Substitutions in a nanobody against a TPM domain-containing protein

The target, a TPM domain-containing protein from Bacteroidota, or possibly one domain of it: MPTARNFFDQTEQHMLIEAIAQAELETSGEIRLHIENFCFGNEIKRSEKVFTKLNMHKTKERNGVLIYIATFSKKIAVVGDEGIHQKLGNEFWQKLVNELIKDFRENRKAPALAKCILACGEQLGKFFPIKSDDENELTNTISF

The starting binder, a nanobody of 112 residues: EVQLVESGGGLVQAGGSLRLSCVASGITISNRFLAWYRQPPGNERDWVATIARSSIYYADSVKGRFTVSRDNAKNTLYLQMNSLEPEDTATYYCWDIQNSIWGQGTLVTVSS

This is the structural model for those sequences.
């Protein structure tokens, strides 16, 4: 079973970083990917702690999105901050997680995660389009 | 609405070359994440390559032999396959990652 740092090789990590960069091109929202080995307990609650630890709650429009993977625990979560969550609701996040789990079972790890990232970016661009004075409010695209 | 159609498959001798095409409609392919996958007979679909906005990413098994390109004017994604081996025998699919739409596939058979 690969560790968090080995779950994606260097080529796959570069692909995912590029997907995040592309997803953020047309939005003030921020997307981050966090991968760790273990999640003891509920993955949504763990994701919320990681979200805060990464300062993702500090966007002006409350529109950060965290994609969370615990490799050994085989848990996945996608959580959005209050601003984007109000627009999309629980069904959107649940559908993304279900599709990602299915794709991982069918051996489509990195491109499937890129799909998830780009889907989030599309929604962020729709509700939080980039403005001429927008700043990059977060600094790290993959966290371990 | 979105449709991808692969073509260019066929029978080829080991060591040979083949170029596959994936013609898209309902989307514009420029700057889009698109992938090539292949499904060997009796096996799961395996990732071959992904073309992104700025970069192209290849599976280790095809690096140096396969090249992905796109022609924005023809709205077509290409897979140039050189130095083909029998293990490359598969049905090849293009995948619009963003819409999760697959083509029908085109069969490549590499004989020894």
């Amino acid at each position: 079973m690969p560790t968090a740092r080995n779950f994606f090789d260097q080529t796959e990590q570069h692909m995912l970083i590029e997907a995040i960069a592309q997803a953020e091109l047309e939005t003030s929202g921020e997307i981050r990917l966090h991968i760790e080995n273990f999640c003891f307990g509920n993955e949504i609650k763990r994701s919320e702690k990681v979200f805060t630890k990464l300062n993702m709650h500090k966007t002006k429009e409350r529109n950060g999105v965290l994609i969370y993977i615990a490799t050994f625990s085989k848990k996945i979560a996608v959580v959005g901050d209050e601003g984007i969550h109000q627009k999309l609701g629980n069904e959107f996040w649940q559908k993304l997680v279900n599709e990602l789990i299915k794709d991982f079972r069918e051996n489509r790890k990195a491109p499937a995660l890129a799909k998830c990232i780009l889907a989030c970016g599309e929604q962020l661009g729709k509700f939080f389009p980039i403005k001429s004075d927008d700043e990059n409010e977060l600094t790290n695209t993959i966290s371990f | 609405e979105v449709q991808l159609v692969e073509s260019g498959g066929g029978l080829v001798q080991a060591g040979g070359s083949l170029r596959l095409s994936c013609v898209a409609s309902g989307i514009t392919i420029s700057n889009r994440f698109l992938a090539w996958y292949r499904q060997p007979p009796g096996n799961e679909r395996d990732w071959v390559a992904t073309i992104a906005r700025s970069s192209i990413y290849y599976a280790d098994s095809v690096k140096g032999r396969f090249t992905v390109s796109r022609d924005n004017a023809k709205n077509t994604l290409y897979l140039q396959m050189n130095s083909l081996e029998p293990e490359d025998t598969a049905t090849y699919y293009c995948w619009d990652i963003q819409n999760s739409i697959w083509g029908q596939g085109t069969l490549v058979t590499v004989s020894s």

The site takes in a helical stretch of the target from T11 to Q22 and a region of helix and loop from E106 to L118. The nanobody meets it with its three CDR loops and part of its framework. Numbering is sequential along each chain and follows no antibody scheme. All structures and binding effects described here are predicted, not measured. Each design is made from, and compared with, the best one so far, called the parent sequence.

The first design carries R53V in CDR2. The arginine lies against target L25 and hydrogen bonds through its backbone to target E18. For this binder, the predicted association is favored over that of the parent sequence. Valine keeps the backbone bond and rests on target Q22, which loses its hydrogen bond to the backbone of binder N31. A short, branched side chain may fit against the helix with less loss of freedom than a flexible arginine. R53V is carried forward.

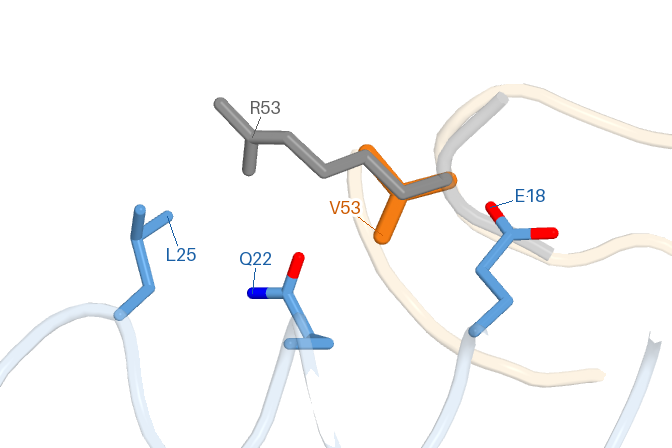
R53V beside target E18, Q22 and L25, with the old side chain gray, the new one orange and target residues blue. Here and below, any dashes link polar atoms that lie close in one sampled model; the text follows the consensus of the predictions, so the two can differ.

Y57A replaces a CDR2 tyrosine that lies across target T11, H14, M15 and E18 and hydrogen bonds to E18 and the H14 backbone. This variant is expected to show much weaker binding than the parent sequence. Alanine reaches only M15, and the nanobody shifts. Binder S55 gains contact with M15, but binder Y37 leaves target R108 and P111, and binder W47 leaves M15. The tyrosine seems to help seat the whole nanobody.

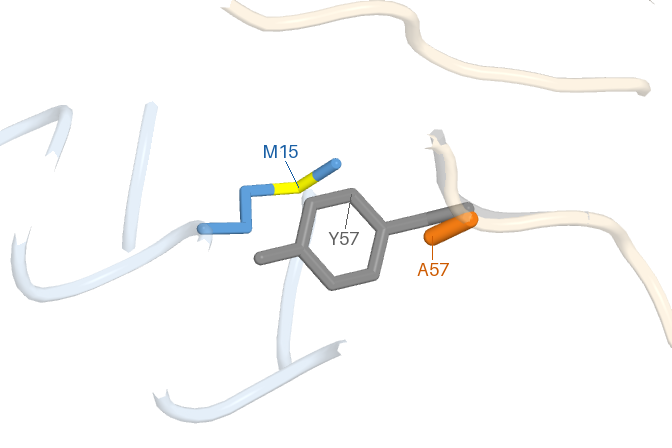
Y57A near target M15, with the old binder laid onto the new pose.

Also in CDR2, T50F changes a threonine that touches target M15. The variant is predicted to bind far worse than the parent sequence. No reliable bound arrangement emerges, so there are no new contacts to explain the result or to show whether size is the cause.

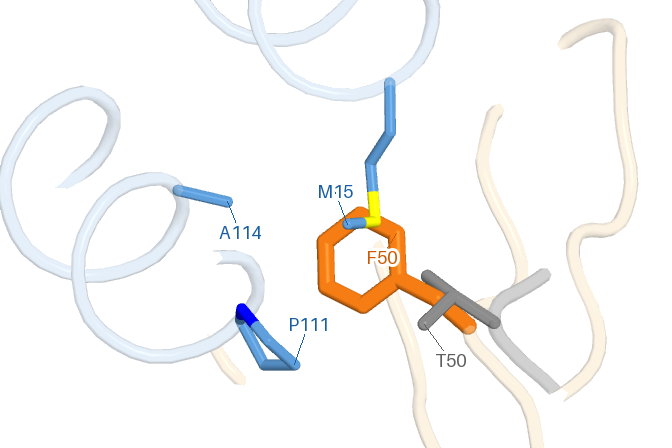
T50F with target M15, P111 and A114.

Y57R puts arginine in place of the tyrosine that spans target T11 to E18. If tested, it should come out far behind the parent sequence. The binder cannot be placed with confidence. Arginine could in principle pair with target E18, but that apparently does not replace a flat ring with a well-placed hydroxyl.

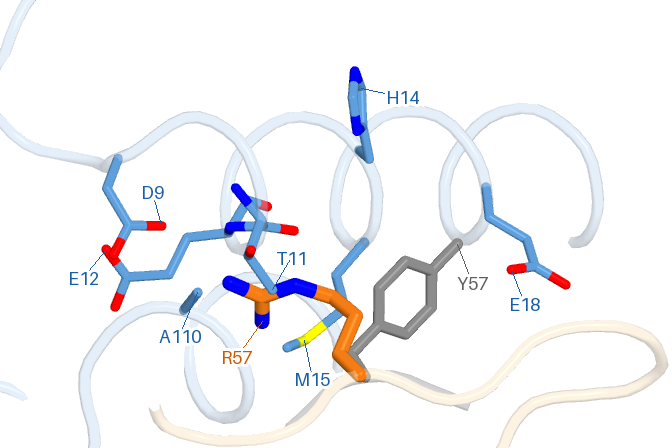
Y57R laid onto the earlier design's pose, among target residues including T11, H14, M15 and E18.

In CDR1, F33G replaces a phenylalanine that contacts target E18, A19, Q22 and L118. The modelled complex appears far less stable than with the parent sequence, and its geometry is uncertain. The ring bridges both parts of the site, and glycine, having no side chain, probably leaves that surface uncovered and loosens the loop.

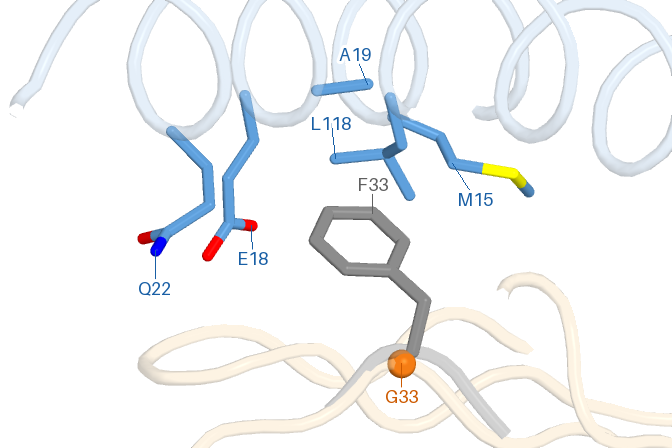
F33G laid onto the earlier design's pose, with target M15, E18, A19, Q22 and L118.

In CDR3, I97W changes an isoleucine resting on target K115. For this binder, the predicted association is strongly disfavored relative to the parent sequence. No dependable binding mode is found. Isoleucine suits the hydrocarbon stem of a lysine, and the much larger indole ring may not fit the same space.

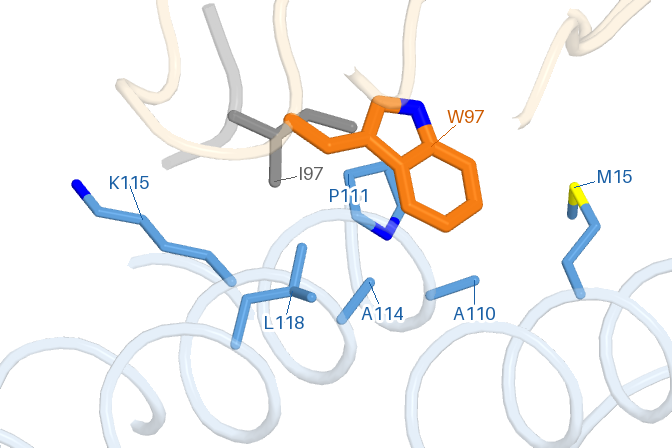
I97W among target residues including P111, A114, K115 and L118.

T50W returns to the threonine beside target M15. This variant is expected to bind on par with the parent sequence, which is retained. Tryptophan contacts target E12, M15, A110 and P111, and binder I97 gains P111. Meanwhile, binder W47 loses M15 and P111, and binder Y37 loses P111, so the gains and losses may cancel. Since tryptophan is tolerated, bulk alone cannot explain the T50F result.

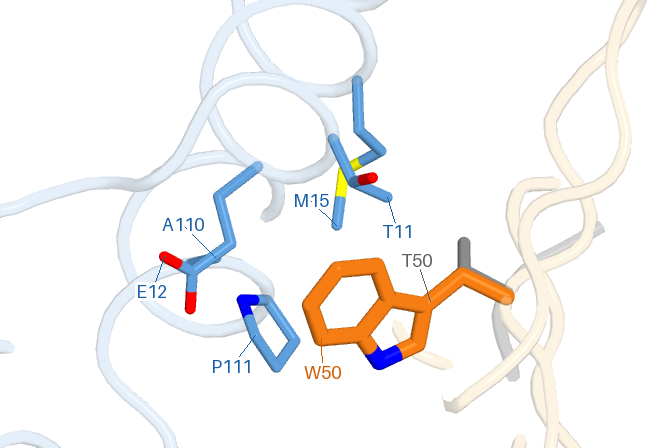
T50W with target T11, E12, M15, A110 and P111.

F33W enlarges the CDR1 ring that sits on target E18, A19, Q22 and L118. The variant is predicted to bind better than the parent sequence. Tryptophan keeps E18, A19 and L118, gives up Q22, and reaches target M15 and A114. Elsewhere, binder Y37 loses target P111 and binder A52 loses E18. The broader ring likely compensates by covering more of the nonpolar surface between the two parts of the site. F33W joins R53V in the parent sequence.

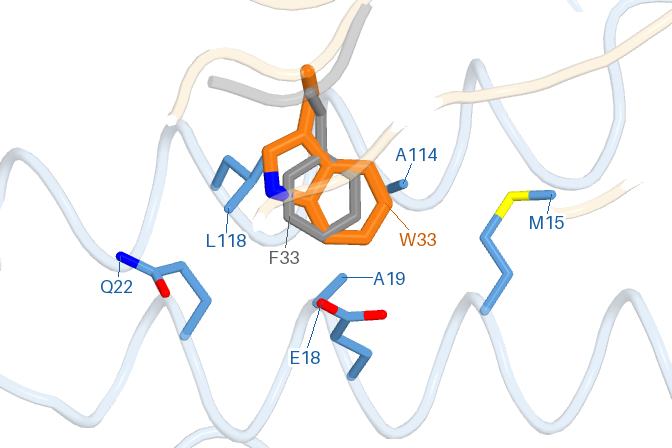
F33W with target M15, E18, A19, Q22, A114 and L118.

S54I changes a CDR2 serine whose backbone hydrogen bonds to target E18. If tested, it should come out level with the parent sequence. Isoleucine preserves the bond and adds side-chain contact with E18, but a nonpolar group against a glutamate seems to offer little. Serine stays.

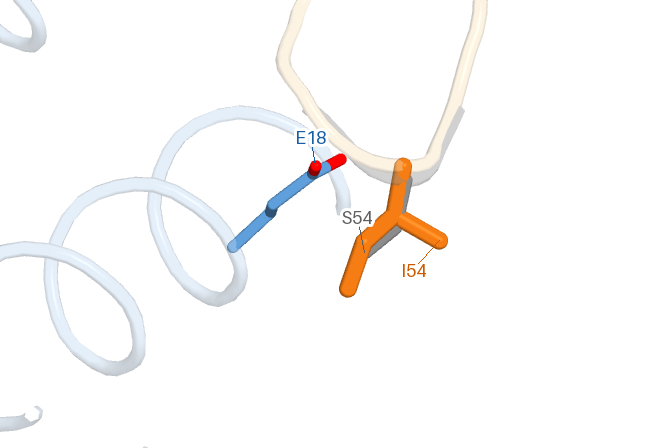
S54I beside target E18.

Y57N puts an amide in place of the tyrosine that contacts target T11, H14, M15 and E18. The modelled complex appears much less stable than with the parent sequence. Asparagine touches only T11. Farther away, binder R45 and D46 lose their hydrogen bonds to target N107, and binder W95 loses target A112. Together with alanine and arginine, this suggests that the position needs tyrosine's combination of reach, flat surface and hydrogen bonding.

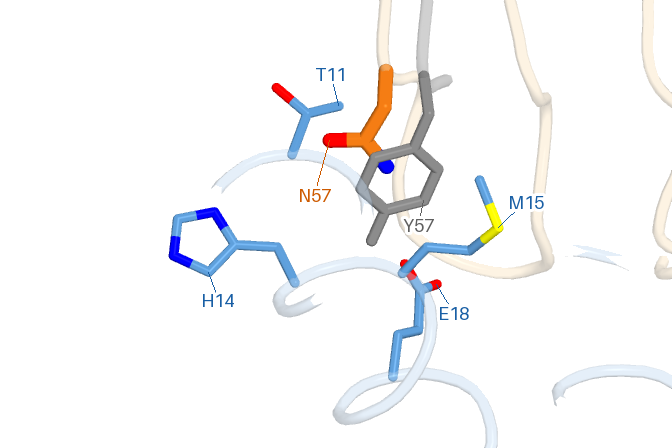
Y57N with target T11, H14, M15 and E18.

Y58S changes the neighboring CDR2 tyrosine, which only grazes target T11. For this binder, the predicted association is on par with that of the parent sequence. Serine is just as marginal a contact for T11, while binder I97 picks up target P111. This ring seems to contribute little to the interface, and the substitution is not kept.

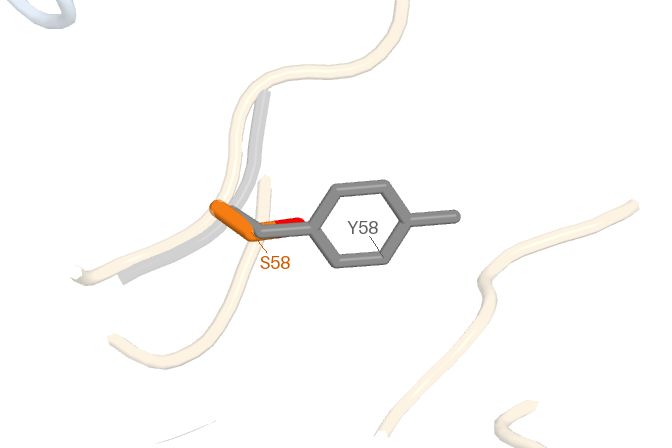
Y58S, with no target residue close enough to be drawn.

W95F alters a CDR3 tryptophan that lies against target R108, P111 and A112. The variant is expected to show far weaker binding than the parent sequence. Phenylalanine makes no consistent contact with the target, and the hydrogen bonds from binder R45 and D46 to target N107 disappear. The larger ring may be needed to reach this surface and hold the nearby framework in place.

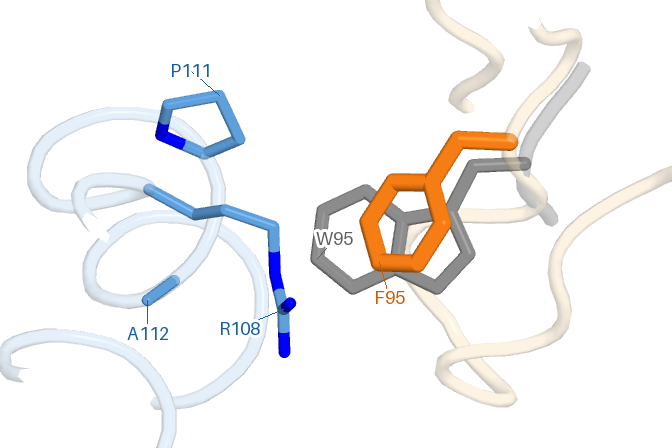
W95F with target R108, P111 and A112.

Back in CDR2, S55Y replaces a serine that hydrogen bonds to target E18. The variant is predicted to bind about as well as the parent sequence. Tyrosine lies against target H14 and E18 and bonds to E18 through its backbone, while binder W95 loses target A112. The added packing may only offset what is given up, and serine is retained.

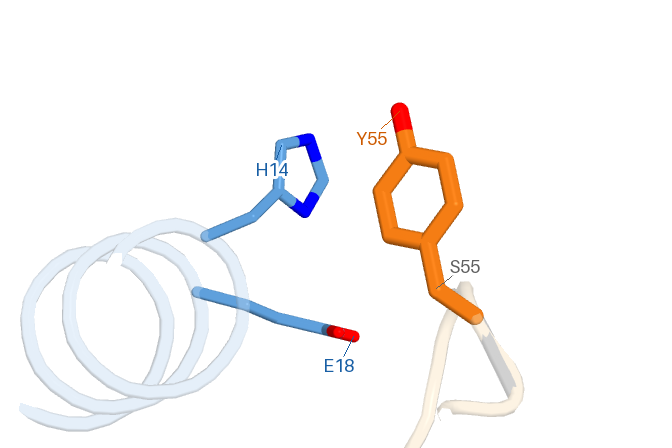
S55Y beside target H14 and E18.

S54E introduces an acidic side chain where the serine's backbone bonds to target E18. If tested, it should come out even with the parent sequence, so it is not adopted. The backbone bond persists, although the new negative charge is close to E18. Any repulsion seems small, perhaps because water screens it.

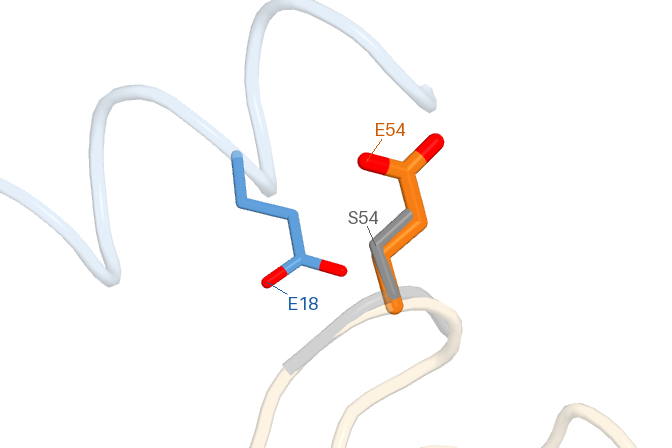
S54E beside target E18.

S54D places a shorter acid at the same backbone contact with target E18. The modelled complex appears as stable as with the parent sequence, which again stands. Aspartate also keeps the bond while bringing like charges together, suggesting that the backbone matters more here than the side chain.

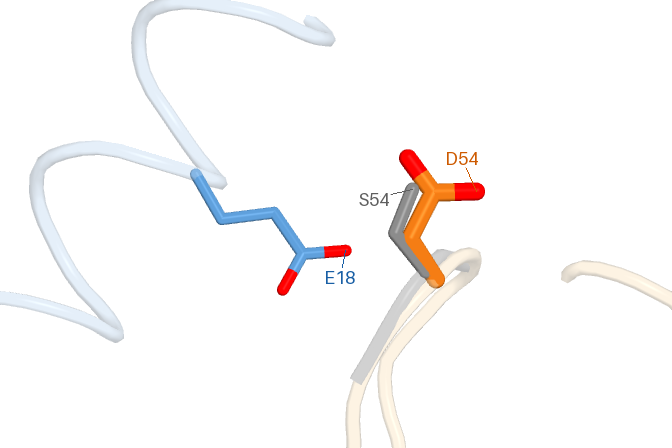
S54D beside target E18.

W33H changes the CDR1 tryptophan that covers target M15, E18, A19, A114 and L118. For this binder, the predicted association is heavily disfavored relative to the parent sequence. No trustworthy placement on the target results. Histidine is aromatic, but it is smaller and more polar than phenylalanine or tryptophan, and probably suits this largely nonpolar patch poorly.

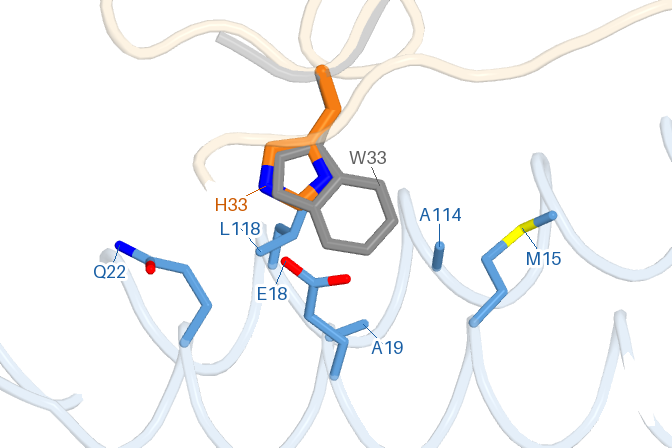
W33H laid onto the earlier design's pose, with target M15, E18, A19, Q22, A114 and L118.

S54K brings a positive charge to the serine position whose backbone bonds to target E18. The variant is expected to show binding similar to that of the parent sequence, and it is not kept. Lysine retains the backbone bond but forms no salt bridge with E18. Nonpolar, acidic and basic residues all fare alike here, as expected of a main-chain contact.

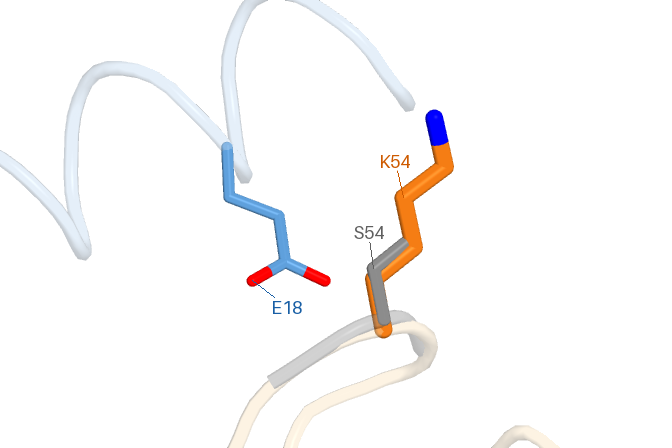
S54K beside target E18.

The best design overall carries R53V and F33W. Its interface is modelled with confidence, and it is predicted to bind far better than the starting nanobody.

Its sequence: EVQLVESGGGLVQAGGSLRLSCVASGITISNRWLAWYRQPPGNERDWVATIAVSSIYYADSVKGRFTVSRDNAKNTLYLQMNSLEPEDTATYYCWDIQNSIWGQGTLVTVSS

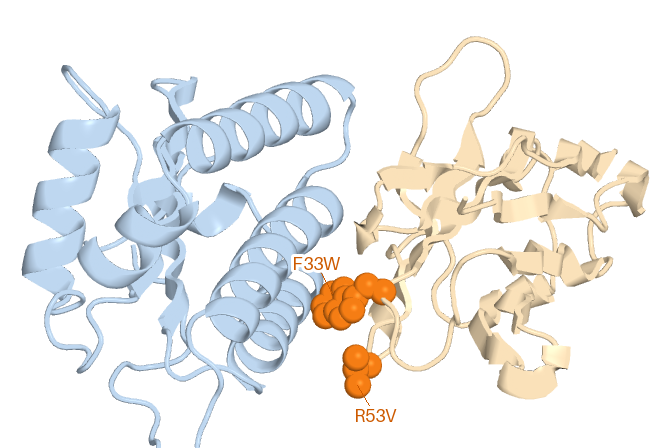
The whole final complex, with the target pale blue, the binder pale orange and the side chains changed by R53V and F33W as orange spheres.

Against this target, the predictions favor a binder built around large aromatic side chains. Binder W33 covers the mostly nonpolar patch around target M15, A19, A114 and L118. Binder Y57 lies along the helix and hydrogen bonds to target H14 and E18, and binder W95 meets target R108, P111 and A112. Around these, binder residues 53 to 55 hydrogen bond to E18, with compact valine preferred over arginine at 53, and framework residues R45 and D46 bond to target N107.

The predictions argue against glycine or histidine at binder position 33, any of the tested replacements for Y57, a smaller ring at 95 and tryptophan in place of I97. Position 50 calls for caution, since tryptophan is tolerated and phenylalanine is not. Positions 54, 55 and 58 accept the substitutions tried, but neither extra bulk nor added charge beside target E18 brings a predicted gain at 54 or 55.